# Mutating a nanobody against an antibiotic biosynthesis monooxygenase

The target was an antibiotic biosynthesis monooxygenase from Actinomadura: MQKINIVRYQARPERADENQRLIEDVMAELGRDDPGGVRYAAFRLDGDTFLHIVVSEDGRDVLPSVPAFQEFQRELGDRLVPGTLSRTPAAQVGAYGFAAAEAAATAG

The nanobody binder started from this sequence: QLQLVESGGGLVQAGGSLRLSCTASGSVSYMGWFRQGPGKEREFVAYIFVRSGSIYYADSVKGRFTISRDNAKNTLYLQMNSLKSEDTAVYYCAALDSNYIFREVWGKGTRVTVSS

A model of the two together, with the target as the first chain:
């Protein structure tokens, strides 16, 4: 059974580029190691806002064990504006085109 | 599961003082206070980043409220001085779980009523 969570927060302006770079490092490591058990997309919106879509297969939490994700989370609390974080469970009603980005990450 | 337990709310006269406490059951990366007055949206009051010790206040409370933290007790304090009627609100403690970063936790709130 899969779990889907949508996570949104605003990054502090002076830390937003760093936040993006750390996310990019997570995506690169996932592409190299291909651990399975997770589907993950992240977006940067206007106002230094970040949106993460995390799908956990069989209820397993893969991201906490990924070293690049551990680096991302080490100072996330210092990079975000407190009180702006929301975590919303969701159901997938469709997806189109996202597999192309994931395929590029694993092609290397 | 991280839990936050607030205490210290109550009825106080304008110009008086009150101290709120919030104890976290586990490791947190920040702790802070937010409040929601009648018919208003929840608003930021103050927070502290645990690792750096950096502290931030909303303009409306700067100079009157002091936030502090006892690391050994994992407890956050909010000393509220020179209270005004507009400080009347439910005060919520919030924290980010250091061990699961997509988990922001909120306390149930403690009511502060400032009478004239």
């Amino acid at each position: 059974m899969q779990k889907i969570n949508i996570v949104r927060y605003q990054a502090r302006p002076e830390r937003a580029d760093e936040n993006q770079r750390l996310i990019e490092d997570v995506m690169a490591e996932l592409g190299r190691d291909d651990p399975g058990g997770v589907r993950y997309a992240a977006f940067r919106l206007d106002g230094d806002t970040f949106l993460h879509i995390v799908v956990s297969e069989d209820g397993r939490d893969v991201l906490p064990s990924v070293p690049a994700f551990q680096e991302f989370q080490r100072e996330l609390g210092d990079r975000l504006v407190p009180g702006t974080l929301s975590r919303t469970p969701a159901a997938q009603v469709g997806a189109y085109g996202f597999a192309a980005a994931e395929a590029a990450a694993t092609a290397g | 599961q991280l839990q936050l337990v607030e205490s210290g709310g109550g009825l106080v006269q304008a110009g008086g003082s009150l101290r709120l406490s919030c104890t976290a059951s586990g490791s947190v990366s920040y702790m802070g206070w937010f409040r929601q007055g009648p018919g208003k949206e929840r608003e930021f009051v103050a927070y502290i980043f645990v690792r750096s010790g950096s502290i931030y206040y909303a303009d409306s409370v700067k100079g009157r409220f002091t936030i502090s933290r006892d690391n050994a007790k994992n407890t956050l304090y909010l000393q509220m001085n020179s209270l005004k009627s507009e400080d009347t609100a439910v005060y919520y403690c919030a924290a980010l779980d250091s061990n699961y970063i997509f988990r922001e936790v909120w306390g149930k709130g403690t009511r502060v009523t400032v009478s004239s």

All structures and binding outcomes here were computed, not measured.

1. The predicted effect of L96I on affinity was detrimental. Binder L96 had only grazed target G77, L80 and L85, and the mutant could not be placed reliably on the target. Branching nearer the backbone may have fitted this spot less well. The starting sequence remained the working design.

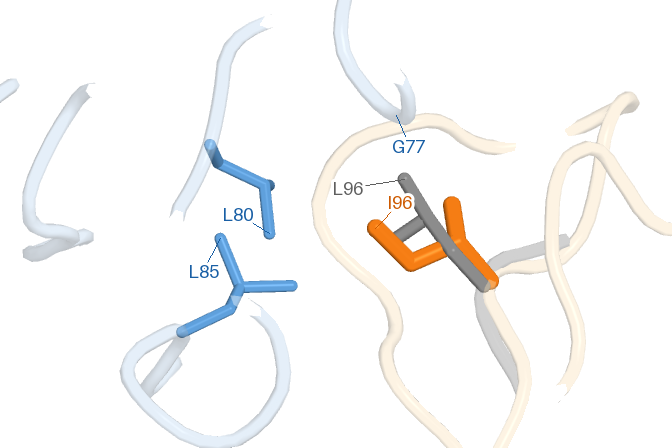
L96I beside target G77, L80 and L85, with the old side chain gray, the new one orange and target residues blue. Dashes in these pictures mark polar contacts in a single prediction; a bond that most other predictions lack is treated as absent in the text.

2. F49D and E104W were examined together, and predicted binding was diminished. Binder F49 had rested against target G77, D78 and P82, while binder E104 had touched target L85 and hydrogen-bonded to the G83 backbone. No dependable complex emerged. Repulsion from target D78 or loss of that hydrogen bond could have been responsible.

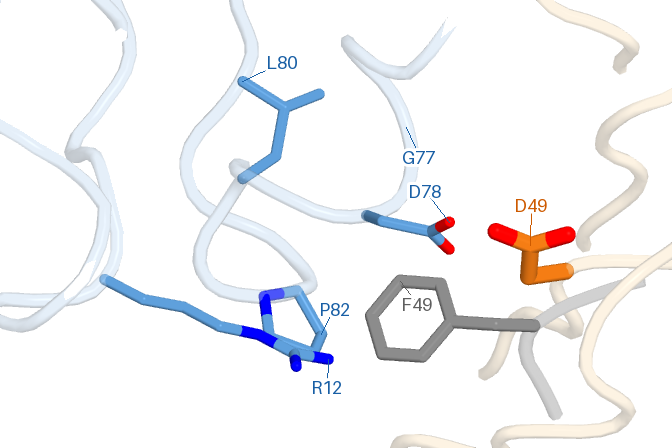
F49D with target R12, G77, D78, L80 and P82.

3. Under S29L, the modelled affinity moved downward. The binder's serine had just brushed target G77, a helix residue. Leucine may have been too bulky there, although the mutant's placement was too uncertain to show it.

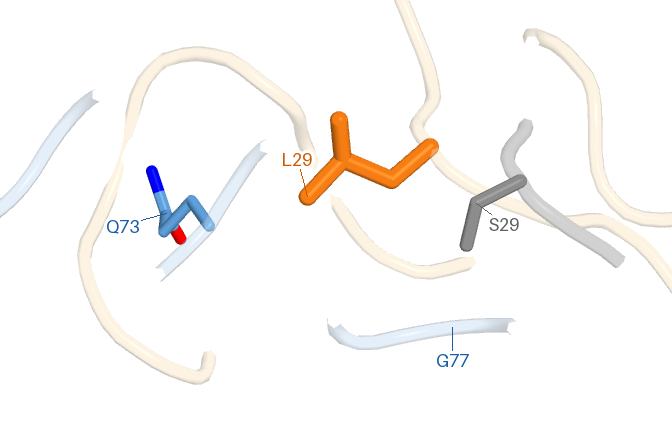
S29L near target Q73 and G77.

4. Y30F was classed as affinity-reducing in the predictions. Binder Y30 had leaned on P82 in a target loop. Phenylalanine kept the ring yet gave no convincing complex, suggesting that the hydroxyl mattered, though the contacts did not reveal why.

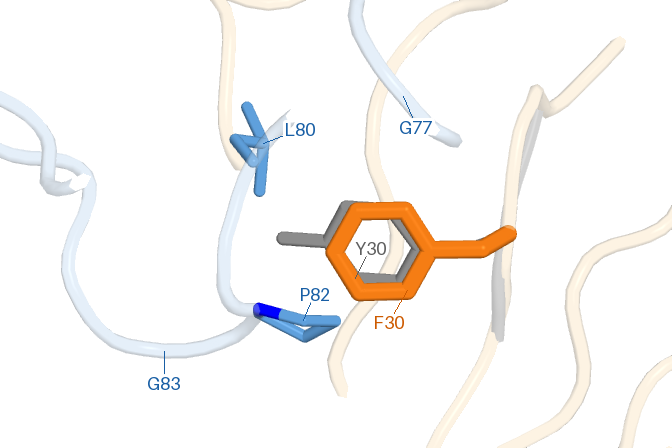
Y30F laid onto the working design's pose, with target G77, L80, P82 and G83.

5. Our calculations indicated that F102H with R103F disfavored complex formation. Binder F102 had nestled among target V7, H52, F69 and F72, whereas binder R103 had no lasting partner. The mutant's binding geometry was unresolved. Polar histidine might have suited that largely hydrophobic pocket poorly, but neither mutation was tested alone.

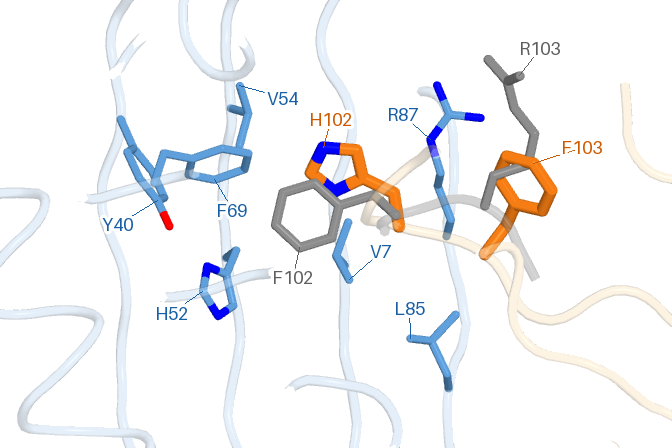
F102H and R103F with target residues including V7, H52, F69 and L85.

6. The expected effect of Y30S on affinity was unfavorable. Serine removed the binder ring that had met target P82, and no trustworthy arrangement was found. Together with Y30F, this suggested that both the ring and its hydroxyl were useful.

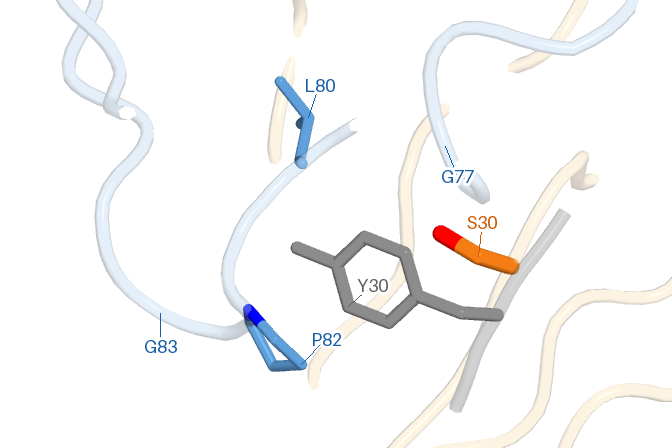
Y30S near target G77, L80, P82 and G83.

7. Next came F102Y with E104A, which diminished computed binding. The mutant had no well-defined position on the target. Tyrosine would have brought a hydroxyl into the pocket around target V7 and F69, and alanine could not keep glutamate's hydrogen bond to target G83. Either might have hurt.

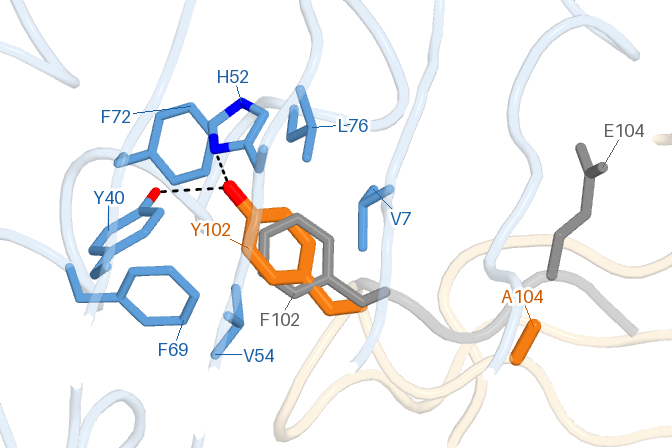
F102Y and E104A with target residues including V7, H52, F69 and F72.

8. Under L96F, predicted affinity moved sharply upward. Where leucine had made only glancing contact, phenylalanine sat against target L76, G77 and L80. Binder S29 and Y30 also closed on target G77, and binder F102 reached target Y9, although binder F49 left G77. The broad ring probably filled space that neither leucine nor isoleucine could. This mutant became the working design.

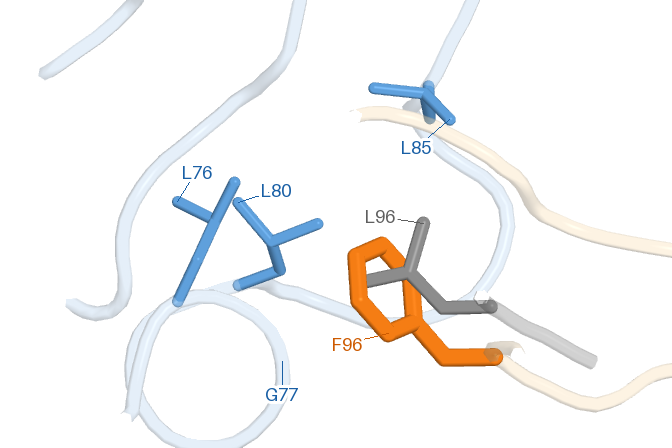
L96F with target L76, G77, L80 and L85.

9. The predictions marked S29G as strongly affinity-reducing. Binder S29 had lain against target G77, but glycine merely skimmed target D78. A new contact between binder F96 and target L85 did not compensate. Removing the side chain may have both left a gap and loosened the binder's loop.

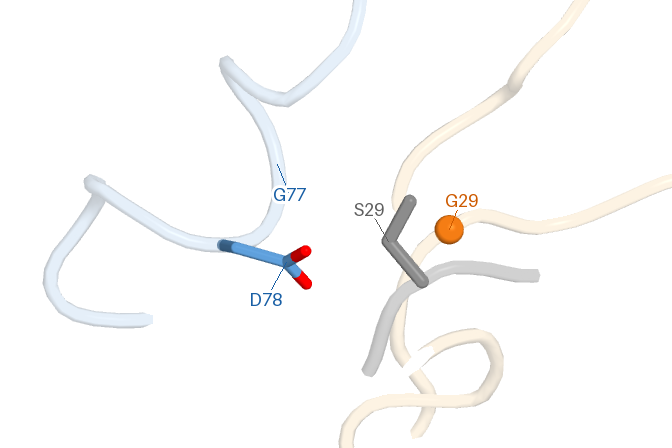
S29G near target G77 and D78.

10. Our calculations indicated that S52T strongly disfavored complex formation. Binder S52 had no consistent target contact, and the mutant could not be positioned with confidence. The contacts did not explain why an added methyl group cost so much.

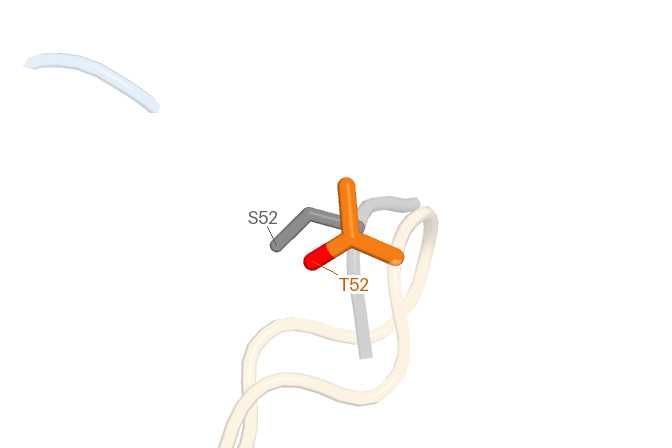
S52T laid onto the working design's pose, with no target residue close enough to draw.

11. The computed effect of Y30W with F49I on affinity was highly detrimental. Binder W30 kept target G77 and P82 but lost L80, while binder I49 kept target D78 but lost R12 and P82. Binder S29 also came away from target G77. The original aromatic pair apparently matched this surface better.

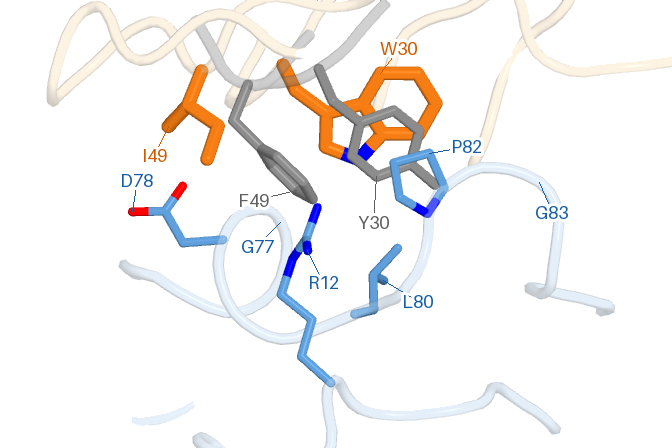
Y30W and F49I with target R12, G77, D78, L80, P82 and G83.

12. When Y56F was examined, predicted binding was essentially unaffected. Binder Y56 had hydrogen-bonded to target R12, which phenylalanine only brushed. That bond therefore seemed to contribute little, perhaps because water could replace it. The working design kept its tyrosine.

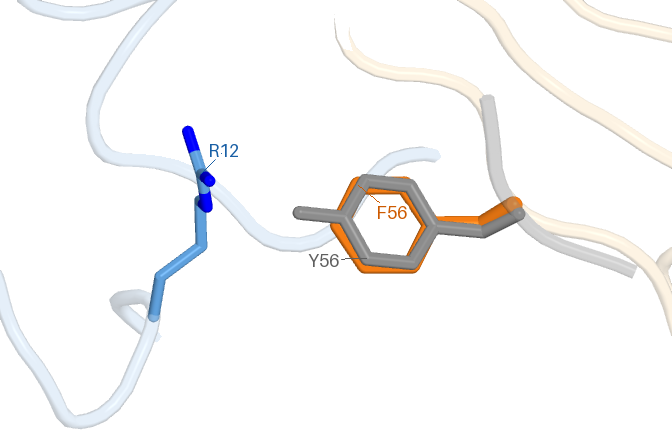
Y56F beside target R12.

13. Under I101T and R103S, modelled affinity rose. Binder T101 gave up isoleucine's contacts with target F72 and L76, kept F69 and Q73, and formed a hydrogen bond to Q73 and a backbone hydrogen bond with target R87. Binder S103 lost arginine's faint touch on target L85, and binder R51 settled against target E75. The new polar contacts may have helped, but the mutations were not separated. Both joined the working design.

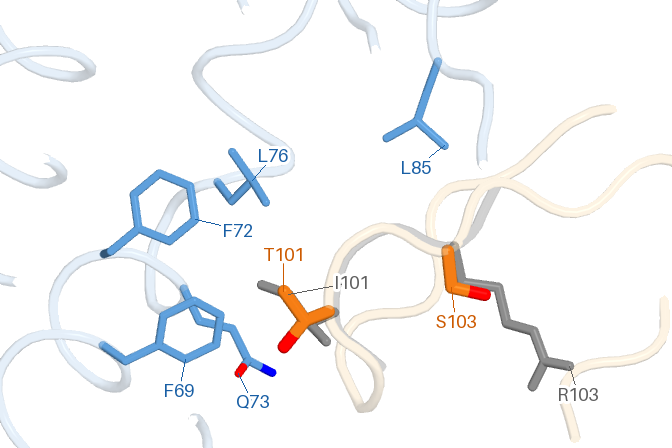
I101T and R103S with target F69, F72, Q73, L76 and L85.

14. S29N with Y30V was predicted to be strongly affinity-reducing. Binder N29 left target G77 and only grazed R74, while binder V30 held G77 but lost target L80 and P82. The nanobody shifted, separating its F49 from target P82 and its F96 from target L76. New contacts, including binder F44 with target P82, did not make up for this. The original pair probably helped set the binder's orientation.

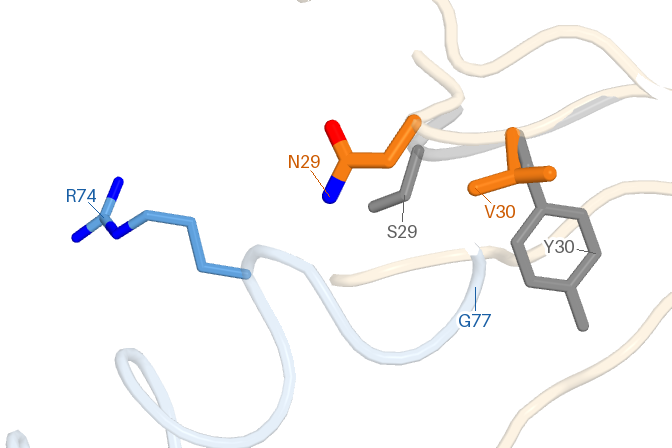
Y30V and S29N near target R74 and G77, with the old binder laid onto the new pose.

15. Our calculations indicated that F49L disfavored complex formation. Phenylalanine had pressed against target R12, D78 and P82, whereas leucine scarcely reached R12, G77 and D78. Binder S29 and E104 also lost their close fit to target G77 and G83, respectively. Hydrophobicity alone seemed insufficient without the ring's reach and flat face.

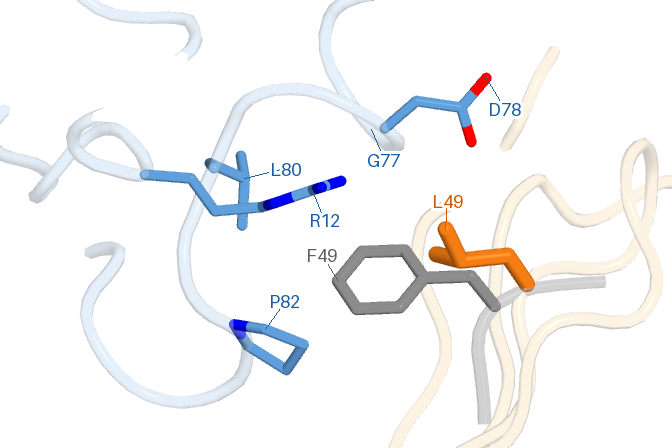
F49L with target R12, G77, D78, L80 and P82.

16. The predicted effect of S54E with T101P on affinity was beneficial. Binder E54 formed a salt bridge with target R12, where serine had lacked a steady partner. Binder P101 lost threonine's hydrogen bonds but stayed against target F69 and Q73. Binder N99 gained a backbone hydrogen bond with target Q73, and binder F102 gained contact with target F69. Charge pairing, a loop stiffened by proline, or both could explain the gain. Both mutations entered the working design.

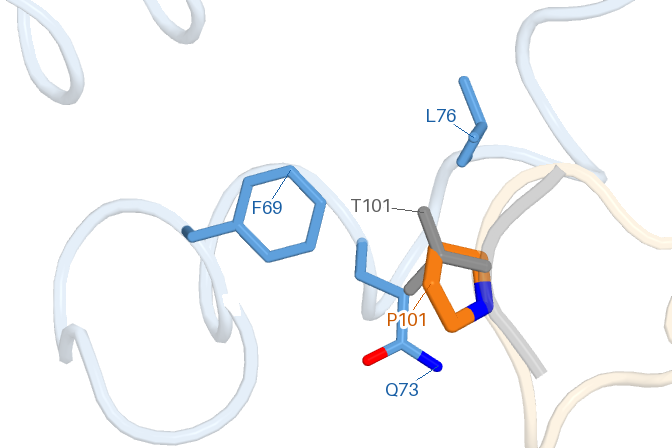
T101P with target F69, Q73 and L76.

17. E54K and F102M were examined as a pair, and computed binding was diminished. Lysine replaced the salt bridge with a like charge near target R12. Methionine stayed in the pocket and made backbone hydrogen bonds with target Q73 and R87, but lost Y9 and L85. Binder N99 and P101 both let go of target Q73. Repulsion and a less completely filled pocket were both plausible causes.

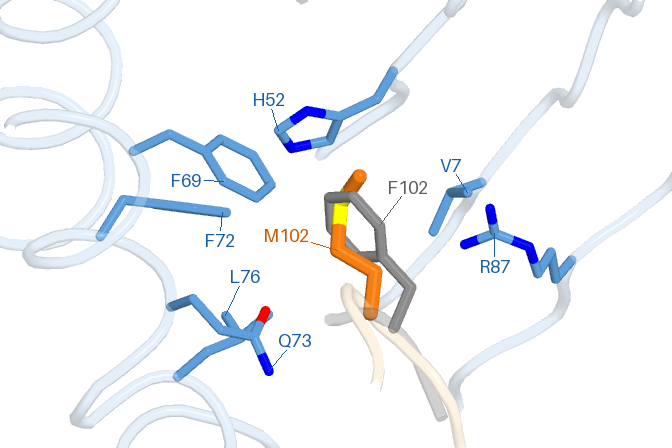
F102M with target V7, H52, F69, F72, Q73, L76 and R87.

18. Under S29W and N99T, expected affinity fell steeply. Binder W29 spread across target R74, E75 and G77, where serine had met only G77. However, binder T99 lost the backbone hydrogen bond with target Q73, and binder P101 also parted from that residue. Either mutation might have disturbed the fit along this helix, and neither was kept.

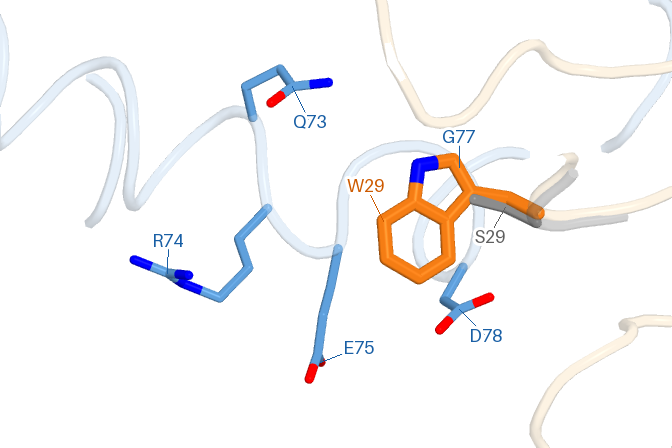
S29W with target Q73, R74, E75, G77 and D78.

The best design overall was mutant 16, carrying S54E, L96F, I101P and R103S. It was predicted to bind far better than the start, with a confidently modelled interface. Its sequence was: QLQLVESGGGLVQAGGSLRLSCTASGSVSYMGWFRQGPGKEREFVAYIFVRSGEIYYADSVKGRFTISRDNAKNTLYLQMNSLKSEDTAVYYCAAFDSNYPFSEVWGKGTRVTVSS

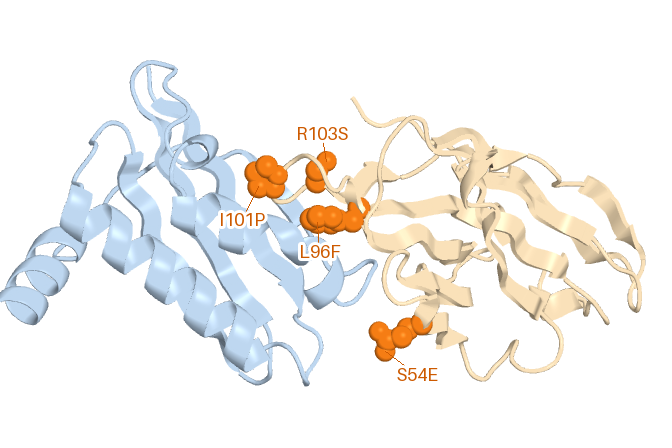
The whole final complex, with the target pale blue, the binder pale orange and side chains that differ from the start as orange spheres.

Against this target, the predictions favored an interface built on aromatic side chains. Binder F96, the only improvement isolated to one mutation, covered target L76, G77 and L80. Binder F102 filled the pocket lined by target V7, Y9, H52, F69, F72, L76 and L85, while binder Y30, F34, Y47 and F49 gathered around target P82.

Around that core, the favored design paired opposite charges: binder E54 with target R12, and binder R51 with target E75 and D78. It also had hydrogen bonds from binder N99 to target Q73 and from binder E104 to target G83, along with a compact residue at binder position 101. These features were never tested singly, whereas the hydroxyl of binder Y56 was, and appeared dispensable.

On the binder, the predictions argued for keeping serine at 29 and 52 and tyrosine at 30, and against aliphatic residues at 49 or 96. More tentatively, since the evidence came from paired mutations, they discouraged a positive charge at 54 and replacement of N99, F102 or E104.